Side-chain swaps in a nanobody against a KTSC domain

The target was a bacterial KTSC domain-containing protein: MQRRHTDVYVSRSERYAIGIEEVGGSFYVSFPVSNSLCDYEEFYTITAAQFAAFRANPAAALPFVNACRRHEHDDLLVYPPGSQRGIPS

The starting nanobody, numbered sequentially rather than by an antibody scheme, was: EVQLVESGGGVVQPGGSLRLSCAASGFTLSDNIMYWYRQAAGIERELIAYIDFEDFKFYVDSVKGRFTISRDNSENTMYLQMNSLRAEDTGLYYCARYDLANSDKPILSKDDLHWGQGTLVTVSS

The predicted pose of the binder on its target:
Amino acid sequence: MQRRHTDVYVSRSERYAIGIEEVGGSFYVSFPVSNSLCDYEEFYTITAAQFAAFRANPAAALPFVNACRRHEHDDLLVYPPGSQRGIPS
Amino acid sequence: EVQLVESGGGVVQPGGSLRLSCAASGFTLSDNIMYWYRQAAGIERELIAYIDFEDFKFYVDSVKGRFTISRDNSENTMYLQMNSLRAEDTGLYYCARYDLANSDKPILSKDDLHWGQGTLVTVSS
């Protein structure tokens, strides 16, 4: 596995995670998505300010996470979506 | 001028201990996110630990329980205490920083970090 993403916080009830990308030292938010073929995760790069704020108060991350789920932050995707982009699960 | 100078590396037998230092100048350590990385021969640098301005600490699984990151704000120095060293811990150890003045910008790659020159740790029997 060549991905080096390590979760610092996982919300099981809201189904998202916050963590660190270990190669570049960047911070992320991720959540699972599904299509008819497979389940995978979308990862979004966040700022150091967002990471600190979300780590201190995870509920503050929900508006951003939900905006990502609505495809409002596709410019922050670590891995661009393919032709069969999954739906948030 | 901003500088990070690592020291404390050396040759140690398996099971031994070392303490690395990262002396910072030109900036205040407590206003930054600070990292320790290591690089084995032929491998990309890998994150091993970090500490932020609120003293939140993170360790990768391979060093958790053996390594301890800390800082002394009065000395403007970060430390890495490495215990129970193994051969796979051999490598060049770097400290790095991300300036919180840029906290509203994403870190996009390791080139967005400010790096020291590294200190060599060799674990061999």

All structures and binding changes here were predicted by computer, and none was measured.

1. The first mutant was I33M/P106H. The nanobody's Ile33, in CDR1, rested against target Phe27, while Pro106 in CDR3 grazed target Thr45, Ile46 and Thr47. The pair scored below the starting design. No reliable complex emerged, so neither swap could be singled out.

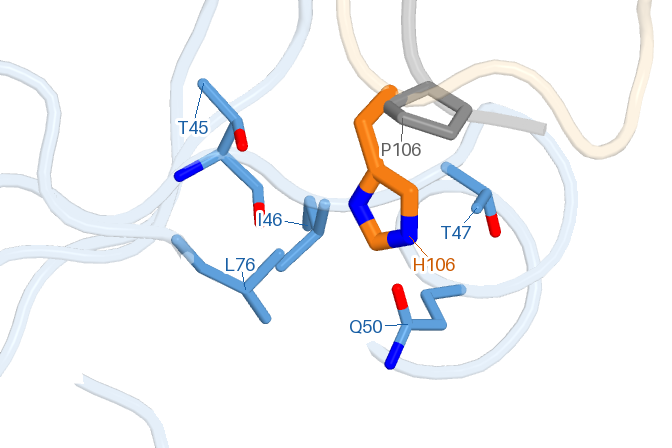
P106H near target Thr45, Ile46 and Thr47, with the old side chain gray, the new one orange and target residues blue. Only one of the repeated predictions is pictured each time, with dashes for its possible hydrogen bonds; the discussion ignores those that don't recur across predictions.

2. F58Y/P106Q changed the same proline along with Phe58 in CDR2, which covered target Thr6, Val8 and Ile20. Predicted affinity fell. The nanobody's placement became uncertain; perhaps the largely nonpolar patch disfavored a hydroxyl, or CDR3 needed proline's stiffness.

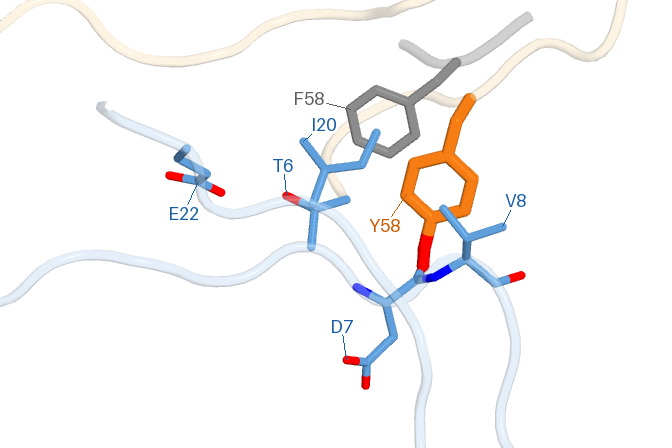
F58Y beside target Thr6, Val8 and Ile20.

3. In E54F/L100I, Glu54 of CDR2 had formed a salt bridge with target Arg55, whereas Leu100 of CDR3 had no regular partner. The result was a large predicted loss. There was no dependable pose to inspect, but removing a negative charge beside arginine was a plausible cost.

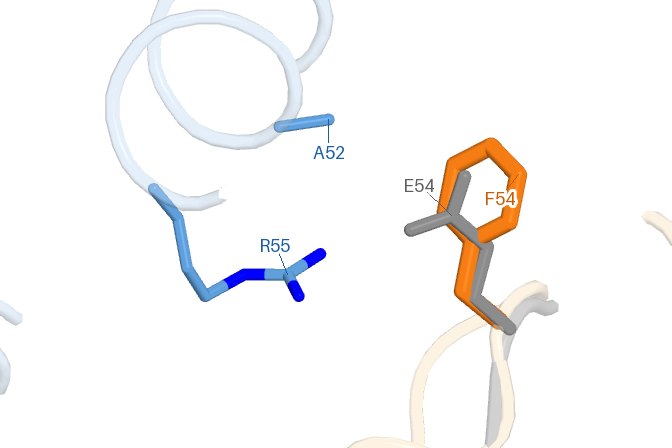
E54F, overlaid on the earlier pose, with target Ala52 and Arg55.

4. F56M/D104G replaced CDR2's Phe56, which lay against target Val8 and Arg55, and CDR3's Asp104, which skimmed target Thr47 and Ala49. It scored far below the start. Its contacts could not be trusted, though trading a flat ring for a flexible chain, or loosening the loop with glycine, might have hurt.

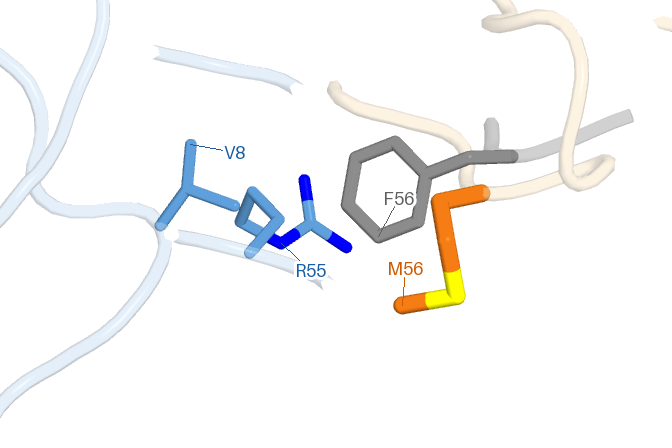
F56M with target Val8 and Arg55.

5. F56N/S109Y altered that ring again, together with CDR3's Ser109, in light contact with target Gly24. This was predicted to impair binding severely, and no clear arrangement formed. Asparagine offered little nonpolar surface, and tyrosine may have been too bulky for its site.

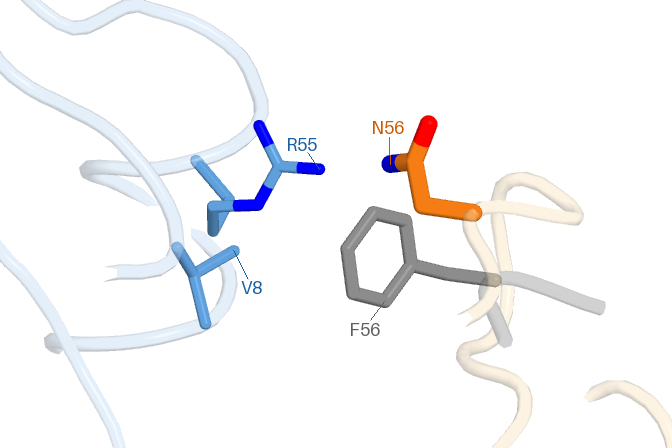
F56N next to target Val8 and Arg55.

6. I107T/S109L paired that serine with Ile107, a CDR3 residue lying across target Gly25, Ser26 and Phe27. Predicted affinity dropped steeply. With the pose unresolved, both the smaller, polar threonine and the larger leucine were possible causes.

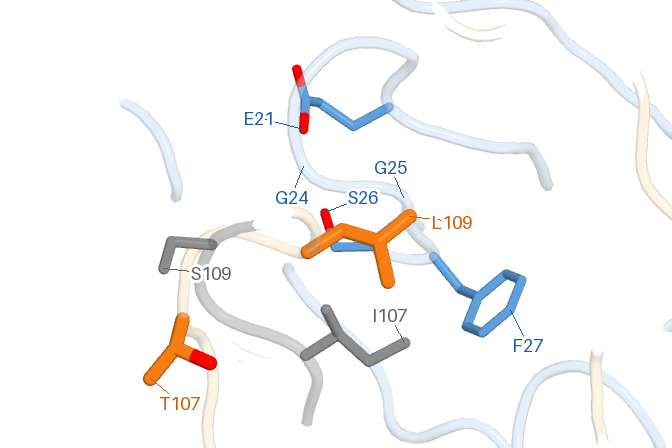
I107T/S109L, overlaid on the earlier pose, with target Gly24 through Phe27.

7. F56Q/S103T changed Phe56, the partner of target Val8 and Arg55, and CDR3's Ser103, whose backbone hydrogen-bonded to target Thr47, Ala48 and Ala49. A large predicted loss left the start as the running best. No convincing complex was found. Glutamine may have been too polar, or branched threonine may have crowded the close backbone approach.

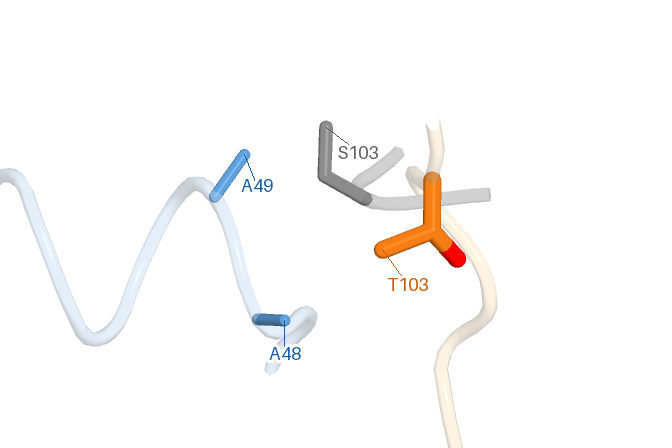
S103T beside target Ala48 and Ala49.

8. In F58L/Y98W, Phe58 had covered target Thr6, Val8 and Ile20, and CDR3's Tyr98 had leaned on target Ala48. The mutant brought a predicted gain and became the running best. Leu58 kept the same partners, Trp98 only brushed Ala48, and framework Tyr37 gained packing against target Val23. The patch under position 58 apparently accepted a hydrophobic side chain without a ring.

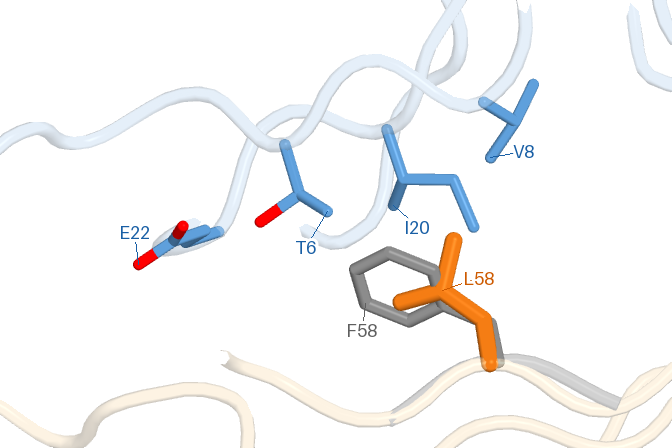
F58L with target Thr6, Val8, Ile20 and Glu22.

9. I107V/L113M shortened Ile107, which spanned target Gly25 to Phe27, and replaced CDR3's Leu113, at the edge of target Gly24. It scored far below the running best and had no reliable placement. Even the single carbon missing from valine may have mattered, although methionine could also have been responsible.

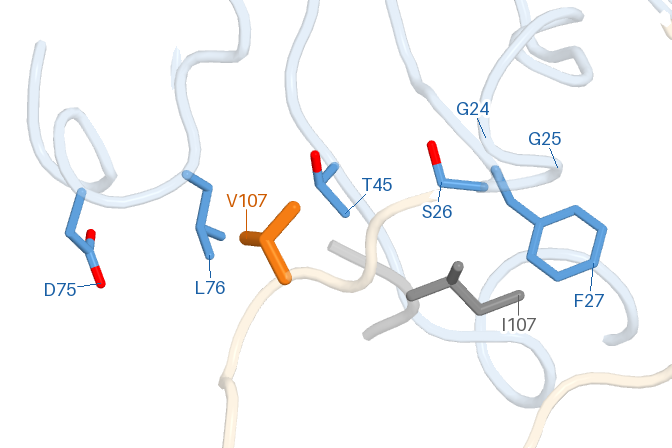
I107V, overlaid on the earlier pose, near target Gly25, Ser26 and Phe27.

10. I33F/S103A changed Ile33, against target Phe27, and Ser103, at the target helix beginning with Ala48 and Ala49. Predicted affinity rose, and both swaps were carried forward. Phe33 now met Ala48, Ala103 preserved the backbone hydrogen bonds, and framework Leu47 reached target Ile20. Those bonds needed no serine hydroxyl, and the larger ring may have filled space beside the helix.

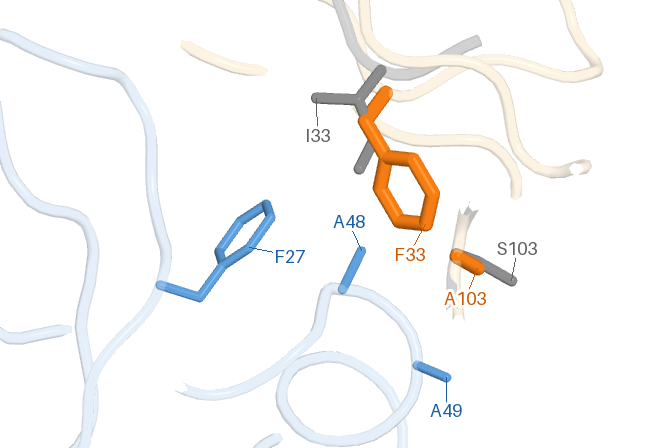
I33F/S103A with target Phe27, Ala48 and Ala49.

11. Y59T/S109G involved two marginal contacts, CDR2's Tyr59 with target Thr6 and Ser109 with target Gly24. It was predicted to improve binding and became the running best. Thr59 had no lasting partner and Gly109 still only grazed Gly24, so the contacts did not explain the gain.

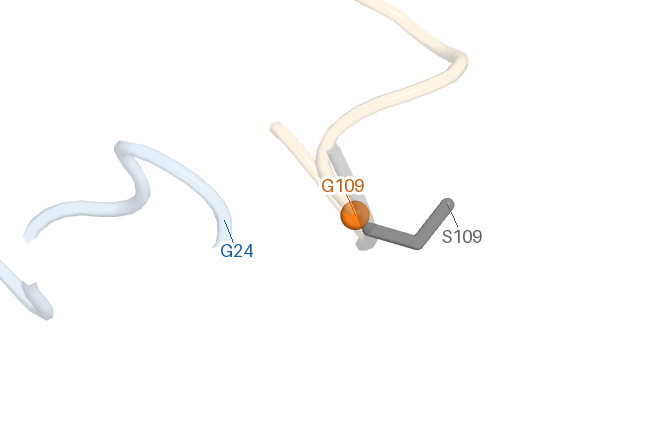
S109G near target Gly24.

12. E54F/I107P replaced the glutamate paired with target Arg55 and the isoleucine over target Gly25 to Phe27. Predicted affinity fell sharply. Phe54 lay against target Arg55 and Ala56, while Pro107 touched target Ser26 and Thr45, and several other contacts rearranged. The new packing seemingly could not make up for the lost salt bridge and isoleucine contacts.

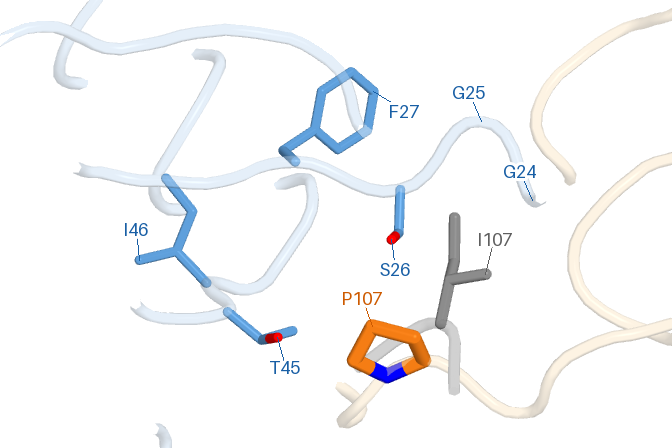
I107P with target Gly25, Ser26, Phe27 and Thr45.

13. Y35V/L58Q changed CDR1's Tyr35, which pressed on target Gly25 and hydrogen-bonded to its backbone, and Leu58, over target Thr6, Val8 and Ile20. The predicted loss was large, with no trustworthy pose. Valine could not supply that hydrogen bond, and glutamine brought an amide to a mostly nonpolar patch; either might have been costly.

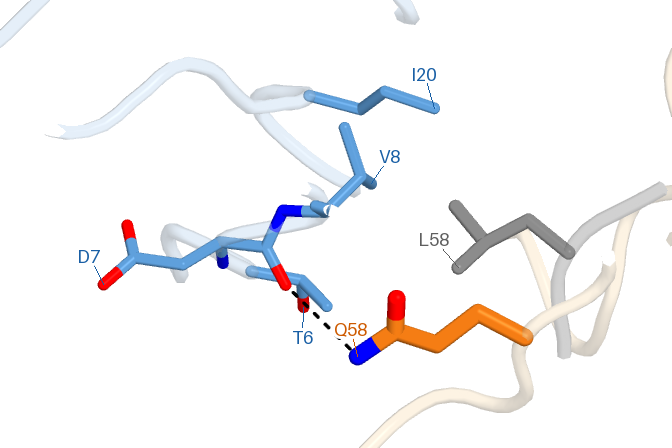
L58Q beside target Thr6, Val8 and Ile20.

14. In F33P/I107V, Phe33 had met target Ala48, and Ile107 had covered target Gly25 to Phe27. This mutant scored far below the running best. Pro33 contacted Phe27, Val107 merely skimmed target Thr45, and Leu58 lost target Val8 and Ile20. Such distant changes suggested that the whole nanobody had shifted.

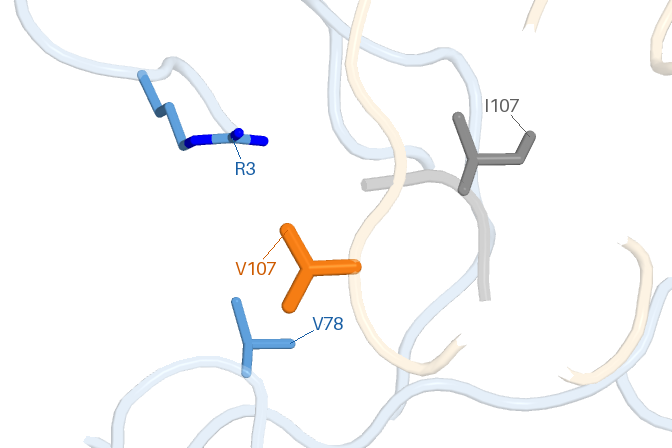
I107V, with the earlier nanobody overlaid on the new pose, near target Arg3 and Val78.

15. F56L/D104M returned to Phe56, against target Val8 and Arg55, and Asp104, just reaching target Thr47 and Ala49. The swaps were predicted to impair binding. Leu56 kept Arg55 but exchanged Val8 for target Phe51, while Met104 stayed peripheral. Hydrophobicity alone may not have replaced phenylalanine's reach and shape.

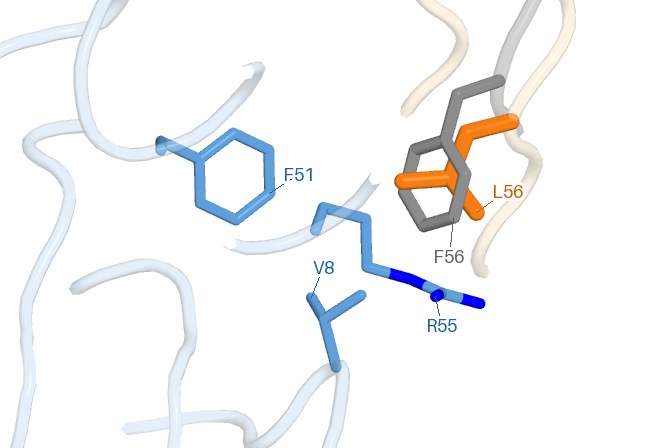
F56L among target Val8, Phe51 and Arg55.

16. Y50A/L113V changed CDR2's Tyr50, seated against target Ile20, Phe27 and Phe51, and Leu113, which brushed target Gly24. A heavy predicted loss followed, and the binding mode was undefined. Alanine probably left that hydrophobic cluster uncovered, though its effect was not isolated.

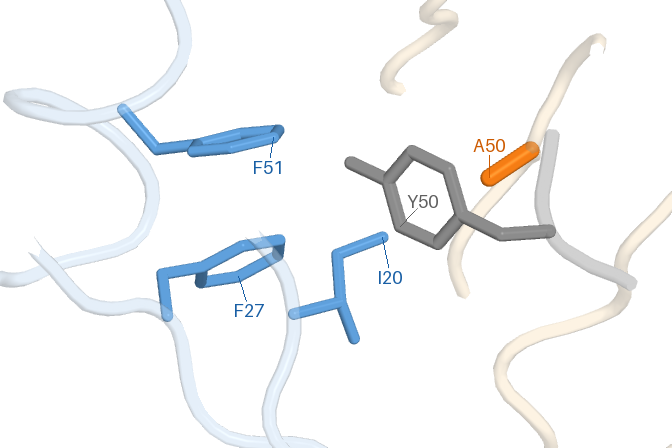
Y50A with target Ile20, Phe27 and Phe51.

17. W98Y/A103S restored two starting residues. Trp98 had grazed target Ala48, and Ala103 had bonded to the backbone of target Ala48 and Ala49. Predicted binding was essentially unchanged, and the running best stayed. Tyr98 rested on Ala48, Ser103 kept the backbone bonds, and Phe33 added target Phe27. This tolerance hinted that F58L and I33F had mattered more in the earlier gains.

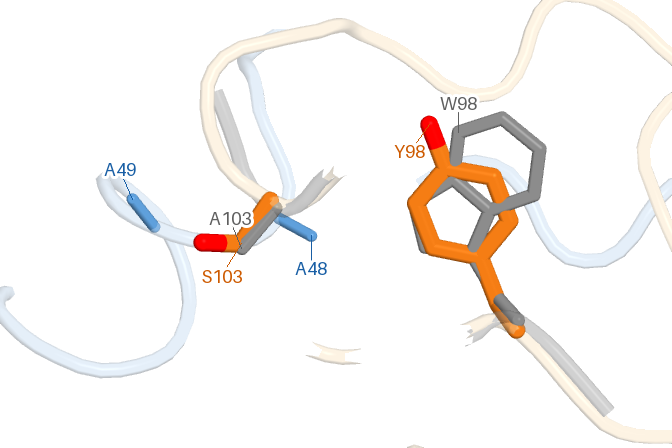
W98Y/A103S beside target Ala48 and Ala49.

18. F56Y/L58D altered Phe56, on target Val8 and Arg55, and Leu58, on target Thr6, Val8 and Ile20. Predicted affinity plunged. Tyr56 moved to target Ala56, Asp58 found no stable partner, and framework Tyr37 and Leu47 lost hydrogen bonds to target Val23 and Glu22, respectively. Burying a charge on the nonpolar patch was probably unfavorable, and the added hydroxyl may have contributed.

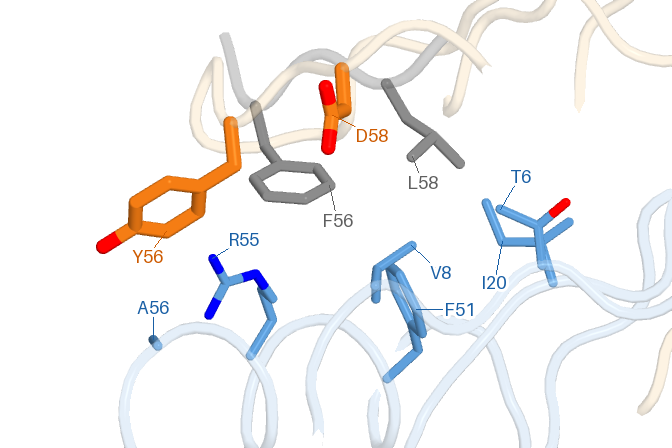
F56Y/L58D with target Thr6, Val8, Ile20, Arg55 and Ala56.

The overall best was mutant 11, carrying I33F/F58L/Y59T/Y98W/S103A/S109G. It scored far above the start, with a confidently modelled interface.

Its sequence was: EVQLVESGGGVVQPGGSLRLSCAASGFTLSDNFMYWYRQAAGIERELIAYIDFEDFKLTVDSVKGRFTISRDNSENTMYLQMNSLRAEDTGLYYCARWDLANADKPILGKDDLHWGQGTLVTVSS

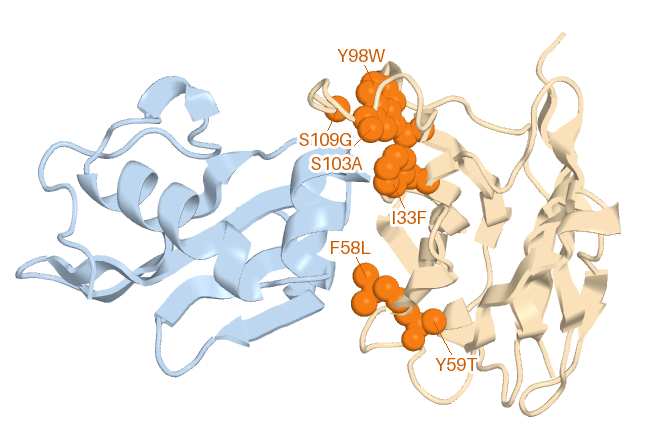
The final complex, with the target pale blue, the nanobody pale orange and side chains that differ from the start as orange spheres.

Against this target, the predictions favored well-fitted hydrophobic side chains: Tyr50 on target Ile20, Phe27 and Phe51; Phe56 on target Val8 and Arg55; Leu58 on target Thr6, Val8 and Ile20; Ile107 across target Gly25 to Phe27; and Phe33 on target Ala48. Around these, the nanobody's Asp52 and Glu54 paired with target Arg55, and its Glu44 with target Arg3. Its Tyr35, Tyr37 and Leu47 hydrogen-bonded to the target backbone between Glu22 and Gly25, while alanine or serine at 103 bonded to the start of the target helix. Position 98 accepted tyrosine or tryptophan.

The predictions disfavored mutants that put polar groups at nanobody positions 56 or 58, shrank Tyr35 or Tyr50, removed Glu54's charge, replaced Phe56, Pro106 or Ile107, or added bulk at 109. Because the swaps came in pairs, each of these single-position preferences remained an inference.